The binder covered a surface at the N-terminal end of the target sequence, taken from a Solanoideae disease resistance protein and possibly representing a single domain. This surface comprised a short strand, an extended loop of mostly polar residues, and a small hydrophobic helix with the loop that followed it.

Target sequence: MMVLLDSRLTEDPMPILGMLTNLRNLKFFRAYEGKEITCSDNSFSQLEILRLDCLENLERWHLATSAMPHIKGFAIHRCPKLKEIPERMKEVKITPFR

Starting minibinder, 92 residues: PPKKYNKTGPGIKKKLIRVKAEDDKGNITNLTVYVQEDLEEKEVYMEVVDENGESLAIMEYDSDDNKDIVMALLIMILKQYGPKVTLEIEIV

Folding the sequences together gives this model.
Amino acid sequence: MMVLLDSRLTEDPMPILGMLTNLRNLKFFRAYEGKEITCSDNSFSQLEILRLDCLENLERWHLATSAMPHIKGFAIHRCPKLKEIPERMKEVKITPFR
Amino acid sequence: PPKKYNKTGPGIKKKLIRVKAEDDKGNITNLTVYVQEDLEEKEVYMEVVDENGESLAIMEYDSDDNKDIVMALLIMILKQYGPKVTLEIEIV
Repeated sequence: MMVLLDSRLTEDPMPILGMLTNLRNLKFFRAYEGKEITCSDNSFSQLEILRLDCLENLERWHLATSAMPHIKGFAIHRCPKLKEIPERMKEVKITPFR
Repeated sequence: PPKKYNKTGPGIKKKLIRVKAEDDKGNITNLTVYVQEDLEEKEVYMEVVDENGESLAIMEYDSDDNKDIVMALLIMILKQYGPKVTLEIEIV
């Protein structure tokens, strides 16, 4: 199952998306215009691949310790205001975009 | 129509939802939601597209488990375009 968002949301979609069962792949492209995303405890239980692109205003990413327990691949591009990704995501294998 | 909106056959159900949203200033945004259900695989494809044909969201989900969550996400997307929303459903 794959979800691709390109809707320039002003409200953080991660709390809703994190409840999706069987979500294995998530790609954001200009999907969110806010400054902060929050991935709560036990969210994204089956997520394996995350791609973040063109989140131009994103400054902070709060990732709970128990979130994304099966994450295998991560890619991030064109998020100029996000100075640091969560430490756990630095250990995830970088996947190609496109 | 989006490329993934292309399945046919007896186990395939397709519909369009034409959305007209009006903001507080009277600006009108027209969106199209493509819905394609594969009854054999129990999978739903949904894509939200703007007037220019640009995709705003693509979602593939299990019809049994995630319907309410996907509807909440759709509502989050639509409410950005204004409080006054009109829907017209077309069975394909």

All structures and binding outcomes were predictions from modelled interfaces, not measurements.

In the starting model, the binder's first helix laid Ile69, Leu73 and Met76 over a target patch that included Leu9, Pro13, Ile16, Leu17, Met19 and Leu20. Binder Asn66, in the preceding loop, hydrogen-bonded to target Thr21, and binder Leu56, in the fourth strand, touched target Asp6. A script chose each mutation in the binder, and each mutant was compared with the parent sequence, meaning the best design at that point.

K79L replaced a lysine in the binder helix that formed a salt bridge with target Glu11. Predicted target binding was diminished in this mutant. It could not be placed reliably on the target, but leucine carries no charge, so loss of the ion pair was a likely cause.

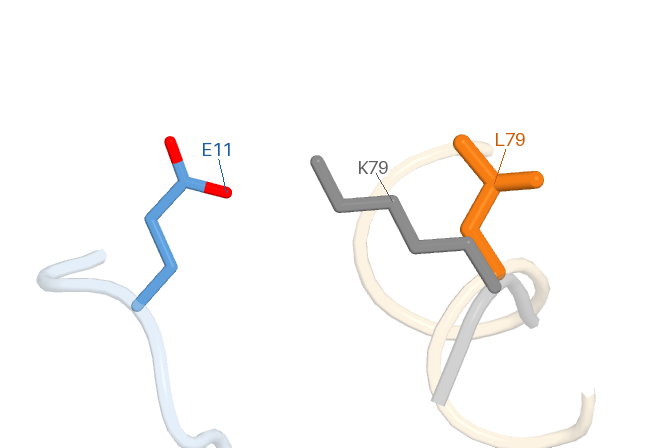
K79L beside target Glu11, with the old side chain in gray, the new one in orange and the target in blue. In every panel, a dashed line is a polar contact in that particular model; the text follows the consensus of the predictions, so the two can differ.

Q80M altered the next helix residue, which lay against target Leu9 and hydrogen-bonded to the backbone of target Thr10. The binder with Q80M was predicted to underperform the parent sequence by a wide margin. No dependable complex emerged. Methionine has roughly the reach of glutamine but lacks its amide, suggesting that the hydrogen bond mattered.

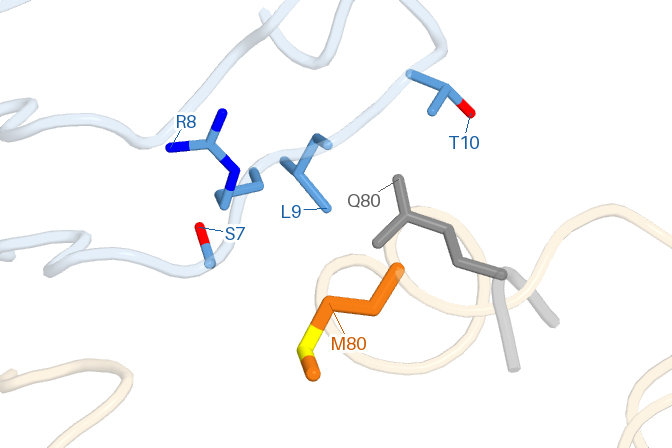
Q80M with target Ser7, Arg8, Leu9 and Thr10.

Q80T put a small hydroxyl-bearing residue in place of the same glutamine, next to target Leu9 and Thr10. Much weaker binding was computed for Q80T, and its position on the target was uncertain. Threonine can form hydrogen bonds, but it was probably too short to reach the target backbone, and its β-branch suits helices poorly.

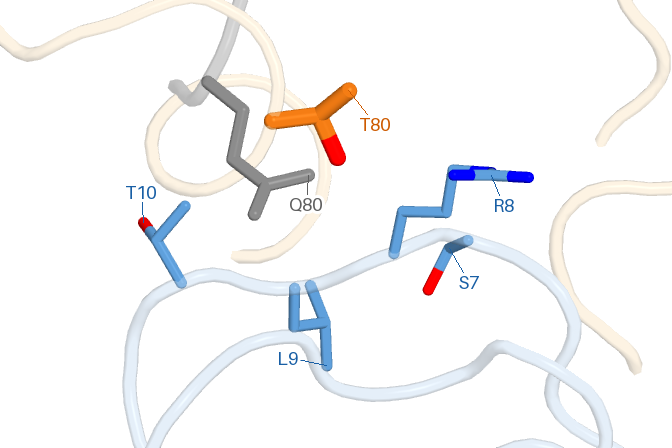
Q80T laid onto the parent's pose, with target Ser7 to Thr10.

M76Y changed the helix methionine that nestled among target Leu9, Glu11, Pro13 and Ile16. Against the target, the M76Y form was predicted to perform far worse than the parent sequence. The model gave no trustworthy arrangement of the two chains. A rigid aromatic ring may have been unable to fit a space to which a flexible side chain could adapt.

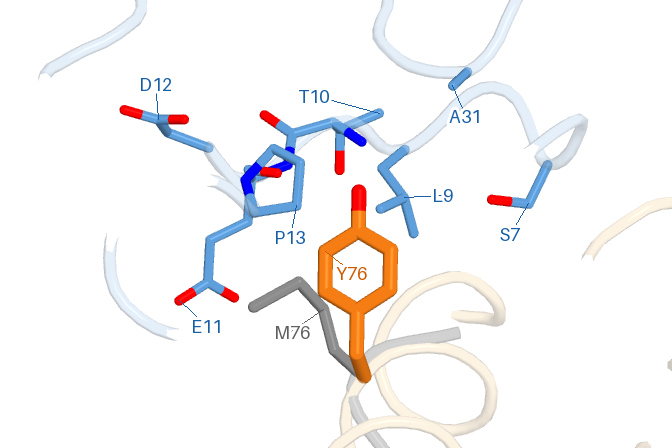
M76Y laid onto the parent's pose, with target residues including Leu9, Glu11, Asp12 and Pro13.

Q80E exchanged the binder amide that bonded to the backbone of target Thr10 for a carboxylate. The mutant's predicted binding was greatly diminished, with no reliable bound structure. Glutamate is nearly identical to glutamine in shape, but its charged side chain cannot donate a hydrogen bond and would be expected to sit poorly near backbone carbonyls.

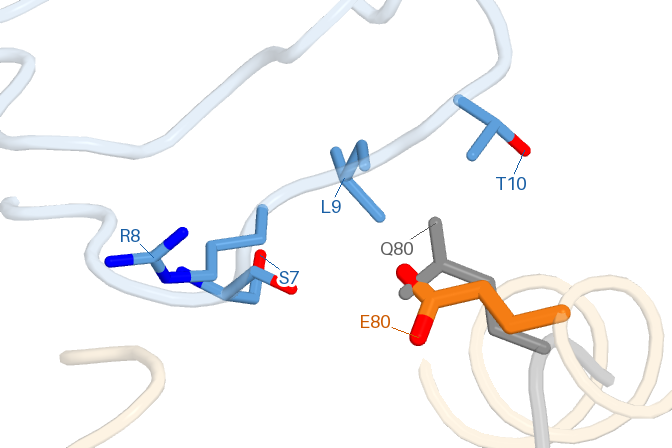
Q80E superimposed on the parent's pose, beside target Ser7 to Thr10.

D62S removed a negative charge from the binder's fourth strand, where the aspartate only grazed target Asn22. The binder with D62S was predicted to outbind the parent sequence, and the mutation was carried forward. Ser62 made no persistent target contact, and binder Leu56 lost its contact with target Asp6. The contacts therefore did not explain the gain.

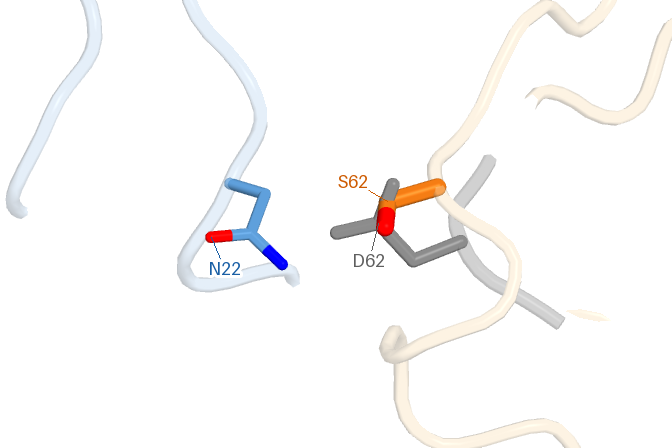
D62S near target Asn22.

Q80I, made in the parent now carrying Ser62, replaced the glutamine touching target Leu9 and Thr10 with a branched hydrophobic residue. The computation gave far weaker binding for Q80I and left its placement unresolved. Isoleucine could in principle pack against a leucine, but that apparently did not substitute for an amide bonded to the target loop.

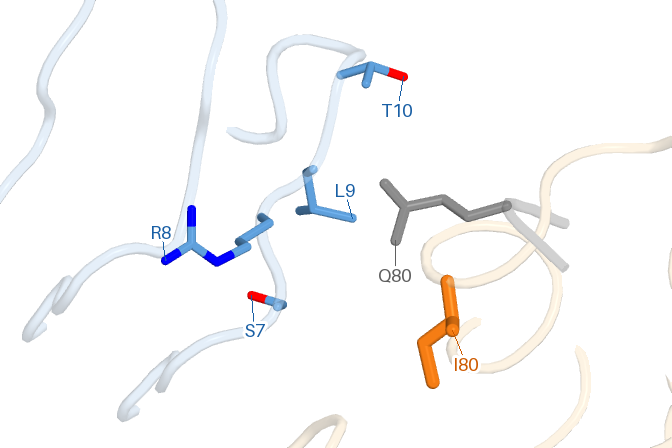
Q80I laid onto the parent's pose, with target Ser7, Arg8, Leu9 and Thr10.

M76Y was then made in the Ser62 background, where the methionine still contacted target Leu9, Glu11, Pro13 and Ile16. This form was predicted to fare much worse against the target than the parent sequence. Once more no credible complex was obtained, consistent with a ring too bulky for the site in either background.

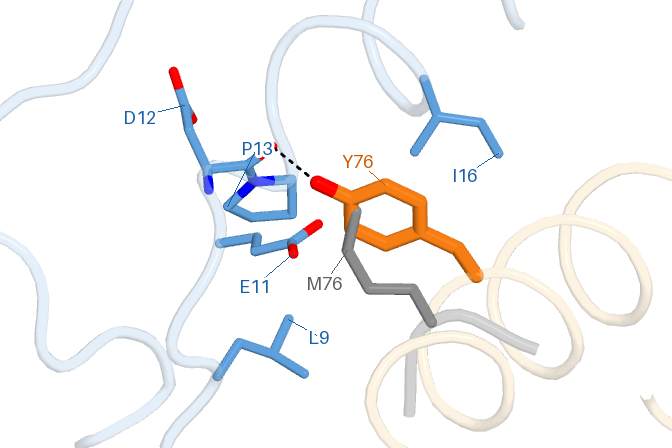
M76Y among target Leu9, Glu11, Asp12, Pro13 and Ile16.

M76Q substituted a polar, unbranched side chain for the methionine lying among those same four target residues. Predicted binding was essentially preserved in the mutant, and the parent was retained. Gln76 touched target Leu9, Glu11 and Ile16, no longer touched Pro13, and hydrogen-bonded to the backbone of Glu11 and Asp12. Elsewhere, the binder's fourth strand gained contacts with target Leu4, Leu5 and Ser7, while binder Asp65 lost those with target Asn22. These changes may have offset one another, and a slender, flexible shape seemed more important at position 76 than hydrophobicity.

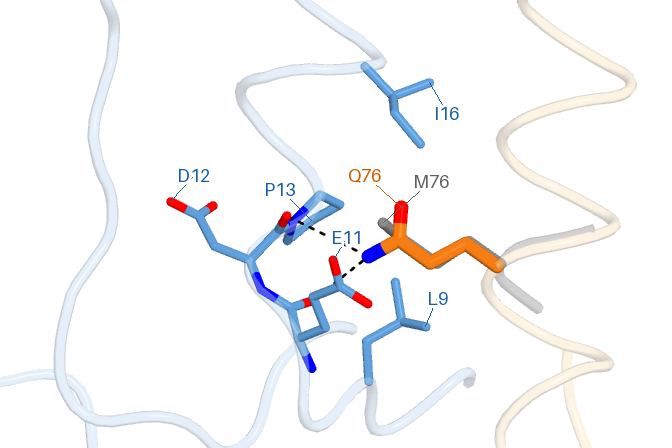
M76Q with target Leu9, Glu11, Asp12, Pro13 and Ile16.

E60Y placed an aromatic residue in the fourth strand, where glutamate had only brushed target Met1. The binder with E60Y fell short of the parent sequence in predicted binding. Tyr60 paired through its backbone with target Val3 and rested on Leu5, and binder Ile58 and Met59 also engaged the target strand. However, binder Leu73 left target Leu17 and binder Asp65 left target Asn22, so accommodating the ring may have cost more at the helix and loop than it gained along the strand.

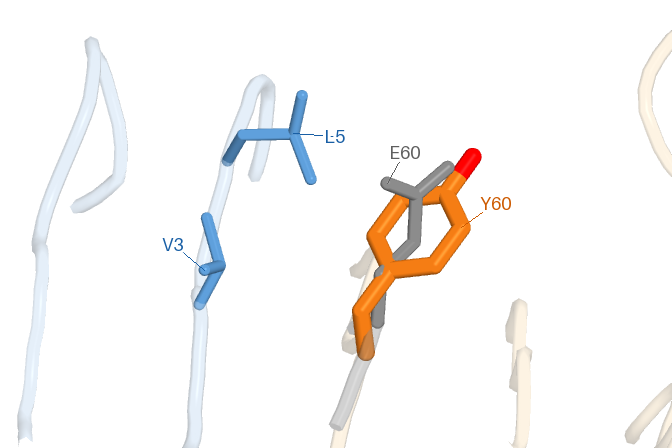
E60Y with target Val3 and Leu5, the parent binder laid onto the mutant's pose.

E60F replaced the same glutamate, marginally in contact with target Met1, with a ring lacking the hydroxyl. Much weaker binding was computed for E60F. Without a well-defined complex the cause remained unclear, although both results suggested that a large aromatic group was unsuitable here.

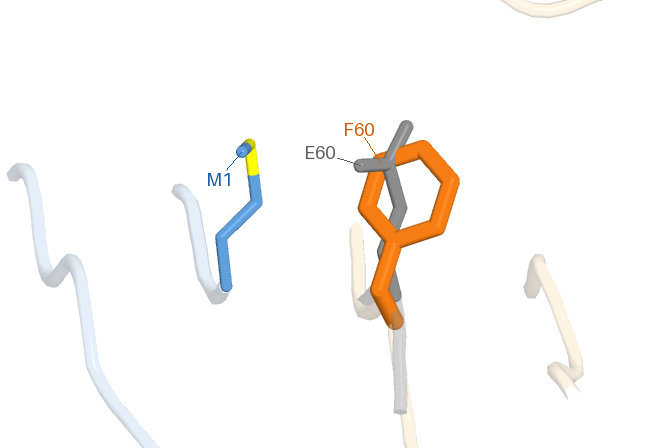
E60F laid onto the parent's pose, near target Met1.

L87M changed a residue in the binder's fifth strand that had no lasting contact with the target. The L87M form was predicted to perform far better than the parent sequence and became the new parent. Met87 likewise stayed out of the interface, but binder Ile58 gained a backbone hydrogen bond with target Leu5, and binder Ala57 and Met59 settled against target Ser7 and Leu4, respectively. Binder Asp65 lost its hydrogen bond and packing with target Asn22. The effect was presumably indirect, perhaps a change in the binder's internal packing that helped its fourth strand pair with the target strand.

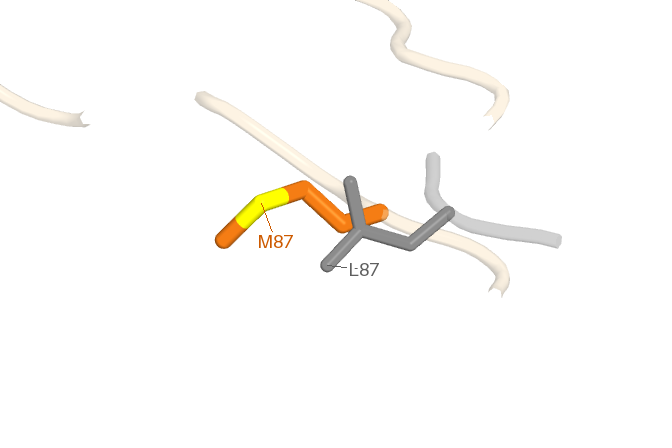
L87M, with no target residue close enough to be drawn.

Q80N shortened by one methylene the glutamine that, in this parent, touched target Leu9 and bonded to the backbone of Ser7 and Thr10. Predicted target binding was sharply diminished in the mutant. Asn80 kept the contacts with target Leu9 and Ser7 but bonded to Arg8 instead of Thr10. The strand pairing also slipped by two residues, so that target Leu5 paired with binder Leu56, and binder Ile58 with target Val3. An amide alone thus appeared insufficient without the reach of glutamine.

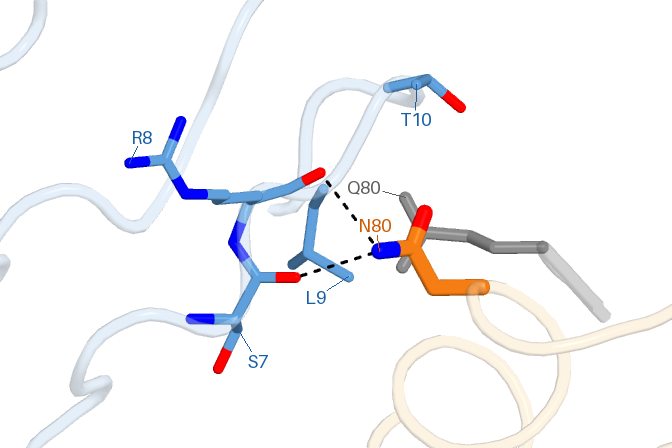
Q80N beside target Ser7, Arg8, Leu9 and Thr10.

A57V enlarged a fourth-strand alanine that sat against target Ser7. The binder with A57V was predicted to underperform the parent sequence severely. Val57 lay on target Leu4 instead, binder Met59 moved to target Met2, and the backbone pairing showed the same two-residue slip. The space beside target Ser7 was probably too small for valine in the parent's alignment.

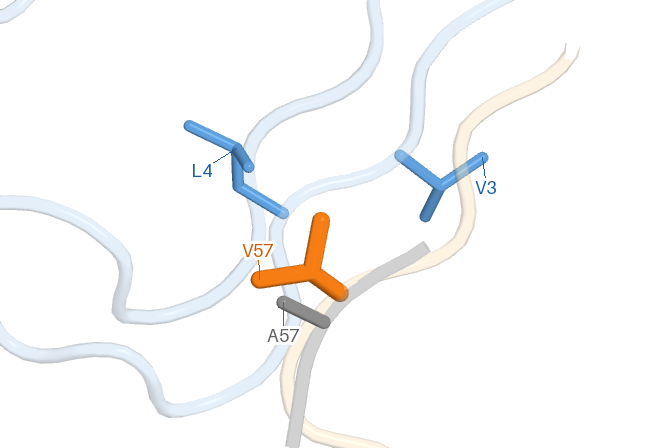
A57V with target Val3 and Leu4, the parent binder laid onto the mutant's pose.

D65L replaced a binder loop aspartate that made only glancing contact with target Met1, Leu20, Asn22 and Leu23. Much tighter binding was computed for D65L, and it was carried forward. Leu65 packed against target Met2, Leu20, Asn22 and Leu23, and binder Ser62 gained a hydrogen bond to the backbone of target Met1. Leucine likely suited this largely nonpolar patch because it could be buried there without the cost of stripping water from a carboxylate.

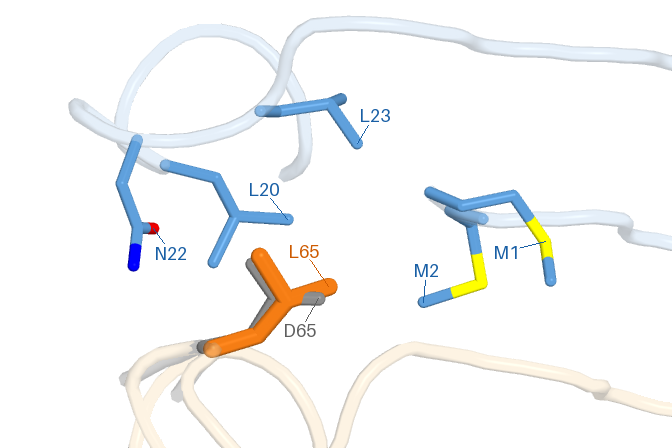
D65L among target Met1, Met2, Leu20, Asn22 and Leu23.

I58T altered the strand residue that both lay against target Leu5 and paired with its backbone. Against the target, the I58T form was predicted to perform on a par with the parent sequence, and it was not adopted. Thr58 kept both interactions, probably because threonine shares the strand-favoring β-branch of isoleucine and the hydrogen bond involved only the main chain.

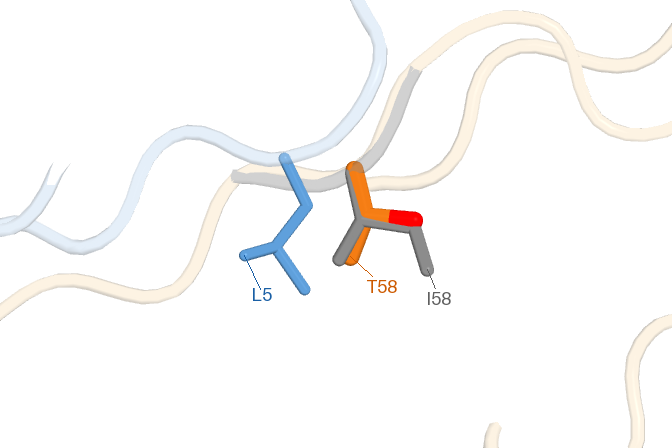
I58T next to target Leu5.

E60K reversed the charge of a strand residue whose backbone was by then paired with target Val3. The mutant's predicted binding was about the same, and the parent stayed in place. Lys60 made the same backbone hydrogen bond. The sign of the charge seemed to matter little for a flexible, polar side chain at this position.

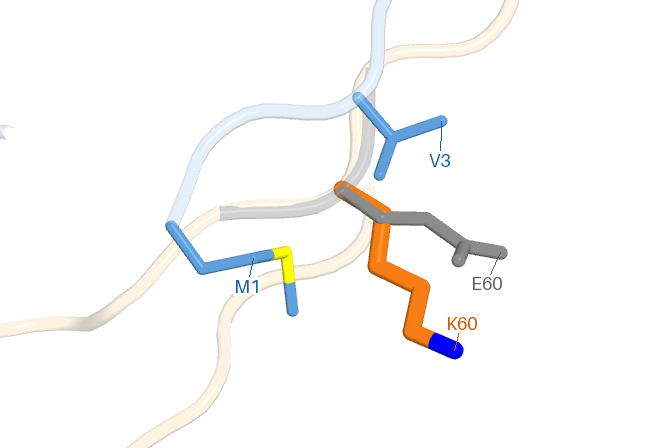
E60K with target Met1 and Val3.

L73V shortened a helix residue that rested on target Leu17. The binder with L73V roughly matched the parent sequence in predicted binding and was not carried forward. Val73 still reached target Leu17, and binder Val70 gained a contact with target Met2, suggesting that a small adjustment in packing made up for the lost volume.

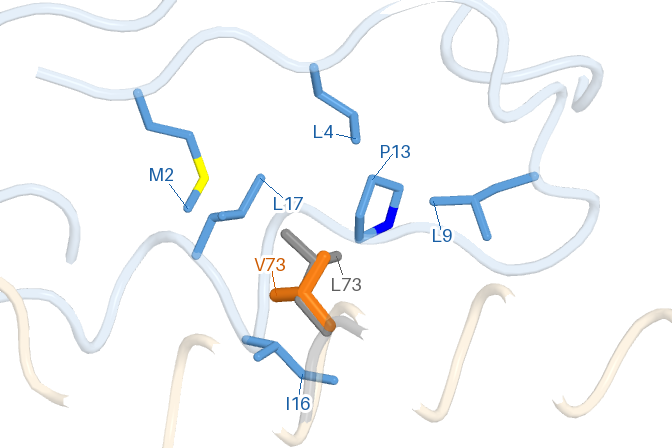
L73V with target residues including Met2, Leu9, Ile16 and Leu17.

N66Y introduced a large aromatic residue into the binder loop, where asparagine now only skimmed target Leu20. Far weaker binding was computed for N66Y. Tyr66 packed against target Leu20, Thr21 and Asn22 and hydrogen-bonded to Thr21, but the strand pairing again slipped by two residues and binder Ala57 lost target Ser7. The added local contacts apparently came at the expense of the wider alignment.

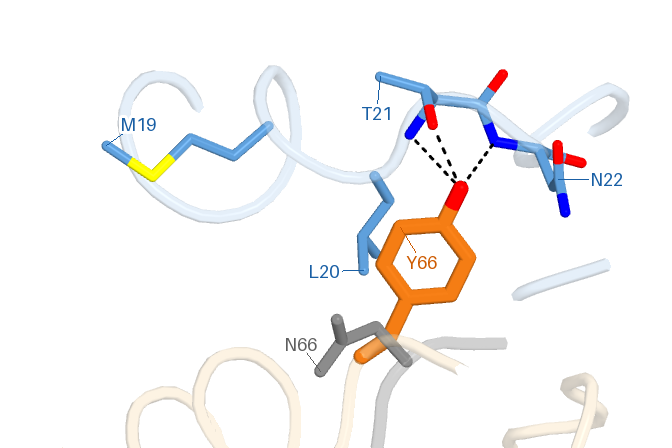
N66Y beside target Met19, Leu20, Thr21 and Asn22.

The best design overall carried D62S, L87M and D65L. It was predicted to bind far better than the starting design, and its interface was modelled with confidence.

Final sequence: PPKKYNKTGPGIKKKLIRVKAEDDKGNITNLTVYVQEDLEEKEVYMEVVDENGESLAIMEYSSDLNKDIVMALLIMILKQYGPKVTMEIEIV

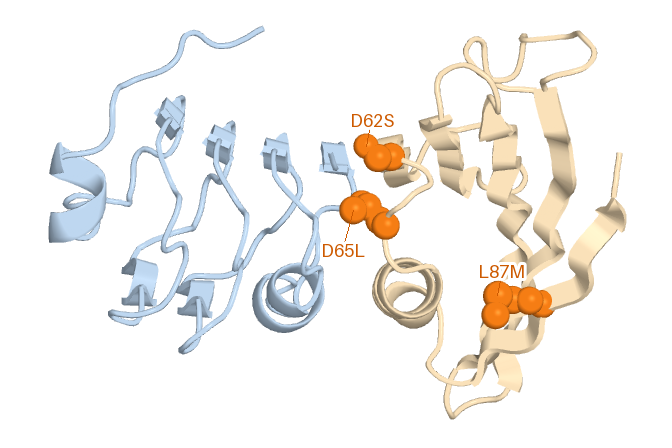
The final complex, with the target in pale blue, the binder in pale orange and the side chains changed by D62S, D65L and L87M as orange spheres.

Taken together, the predictions favored a binder that paired a strand with the target's N-terminal strand while covering the neighboring hydrophobic surface with a loop and a helix. In the preferred alignment, the backbones of binder residues 58, 60 and 62 bonded to target Leu5, Val3 and Met1, with binder Met59 and Tyr61 lying on target Leu4 and Met2. Along this strand the models favored a small alanine at 57, accepted isoleucine or threonine at 58, preferred a flexible charged residue to an aromatic one at 60, and preferred serine to aspartate at 62. Away from the interface, methionine was favored over leucine at binder position 87.

In the binder loop and helix, the predictions favored leucine at 65 and aliphatic packing over the target helix, supplied by Ile69, Ala72 and either leucine or valine at 73, although 69 and 72 were never varied. Facing the target's extended loop, they favored a flexible, unbranched methionine or glutamine at 76, lysine at 79 opposite target Glu11, and especially glutamine at 80, for which no tested replacement came close. They argued against aromatic rings at binder positions 60, 66 and 76, and against changes that shifted the strand pairing by two residues, even when the new side chain made additional contacts of its own.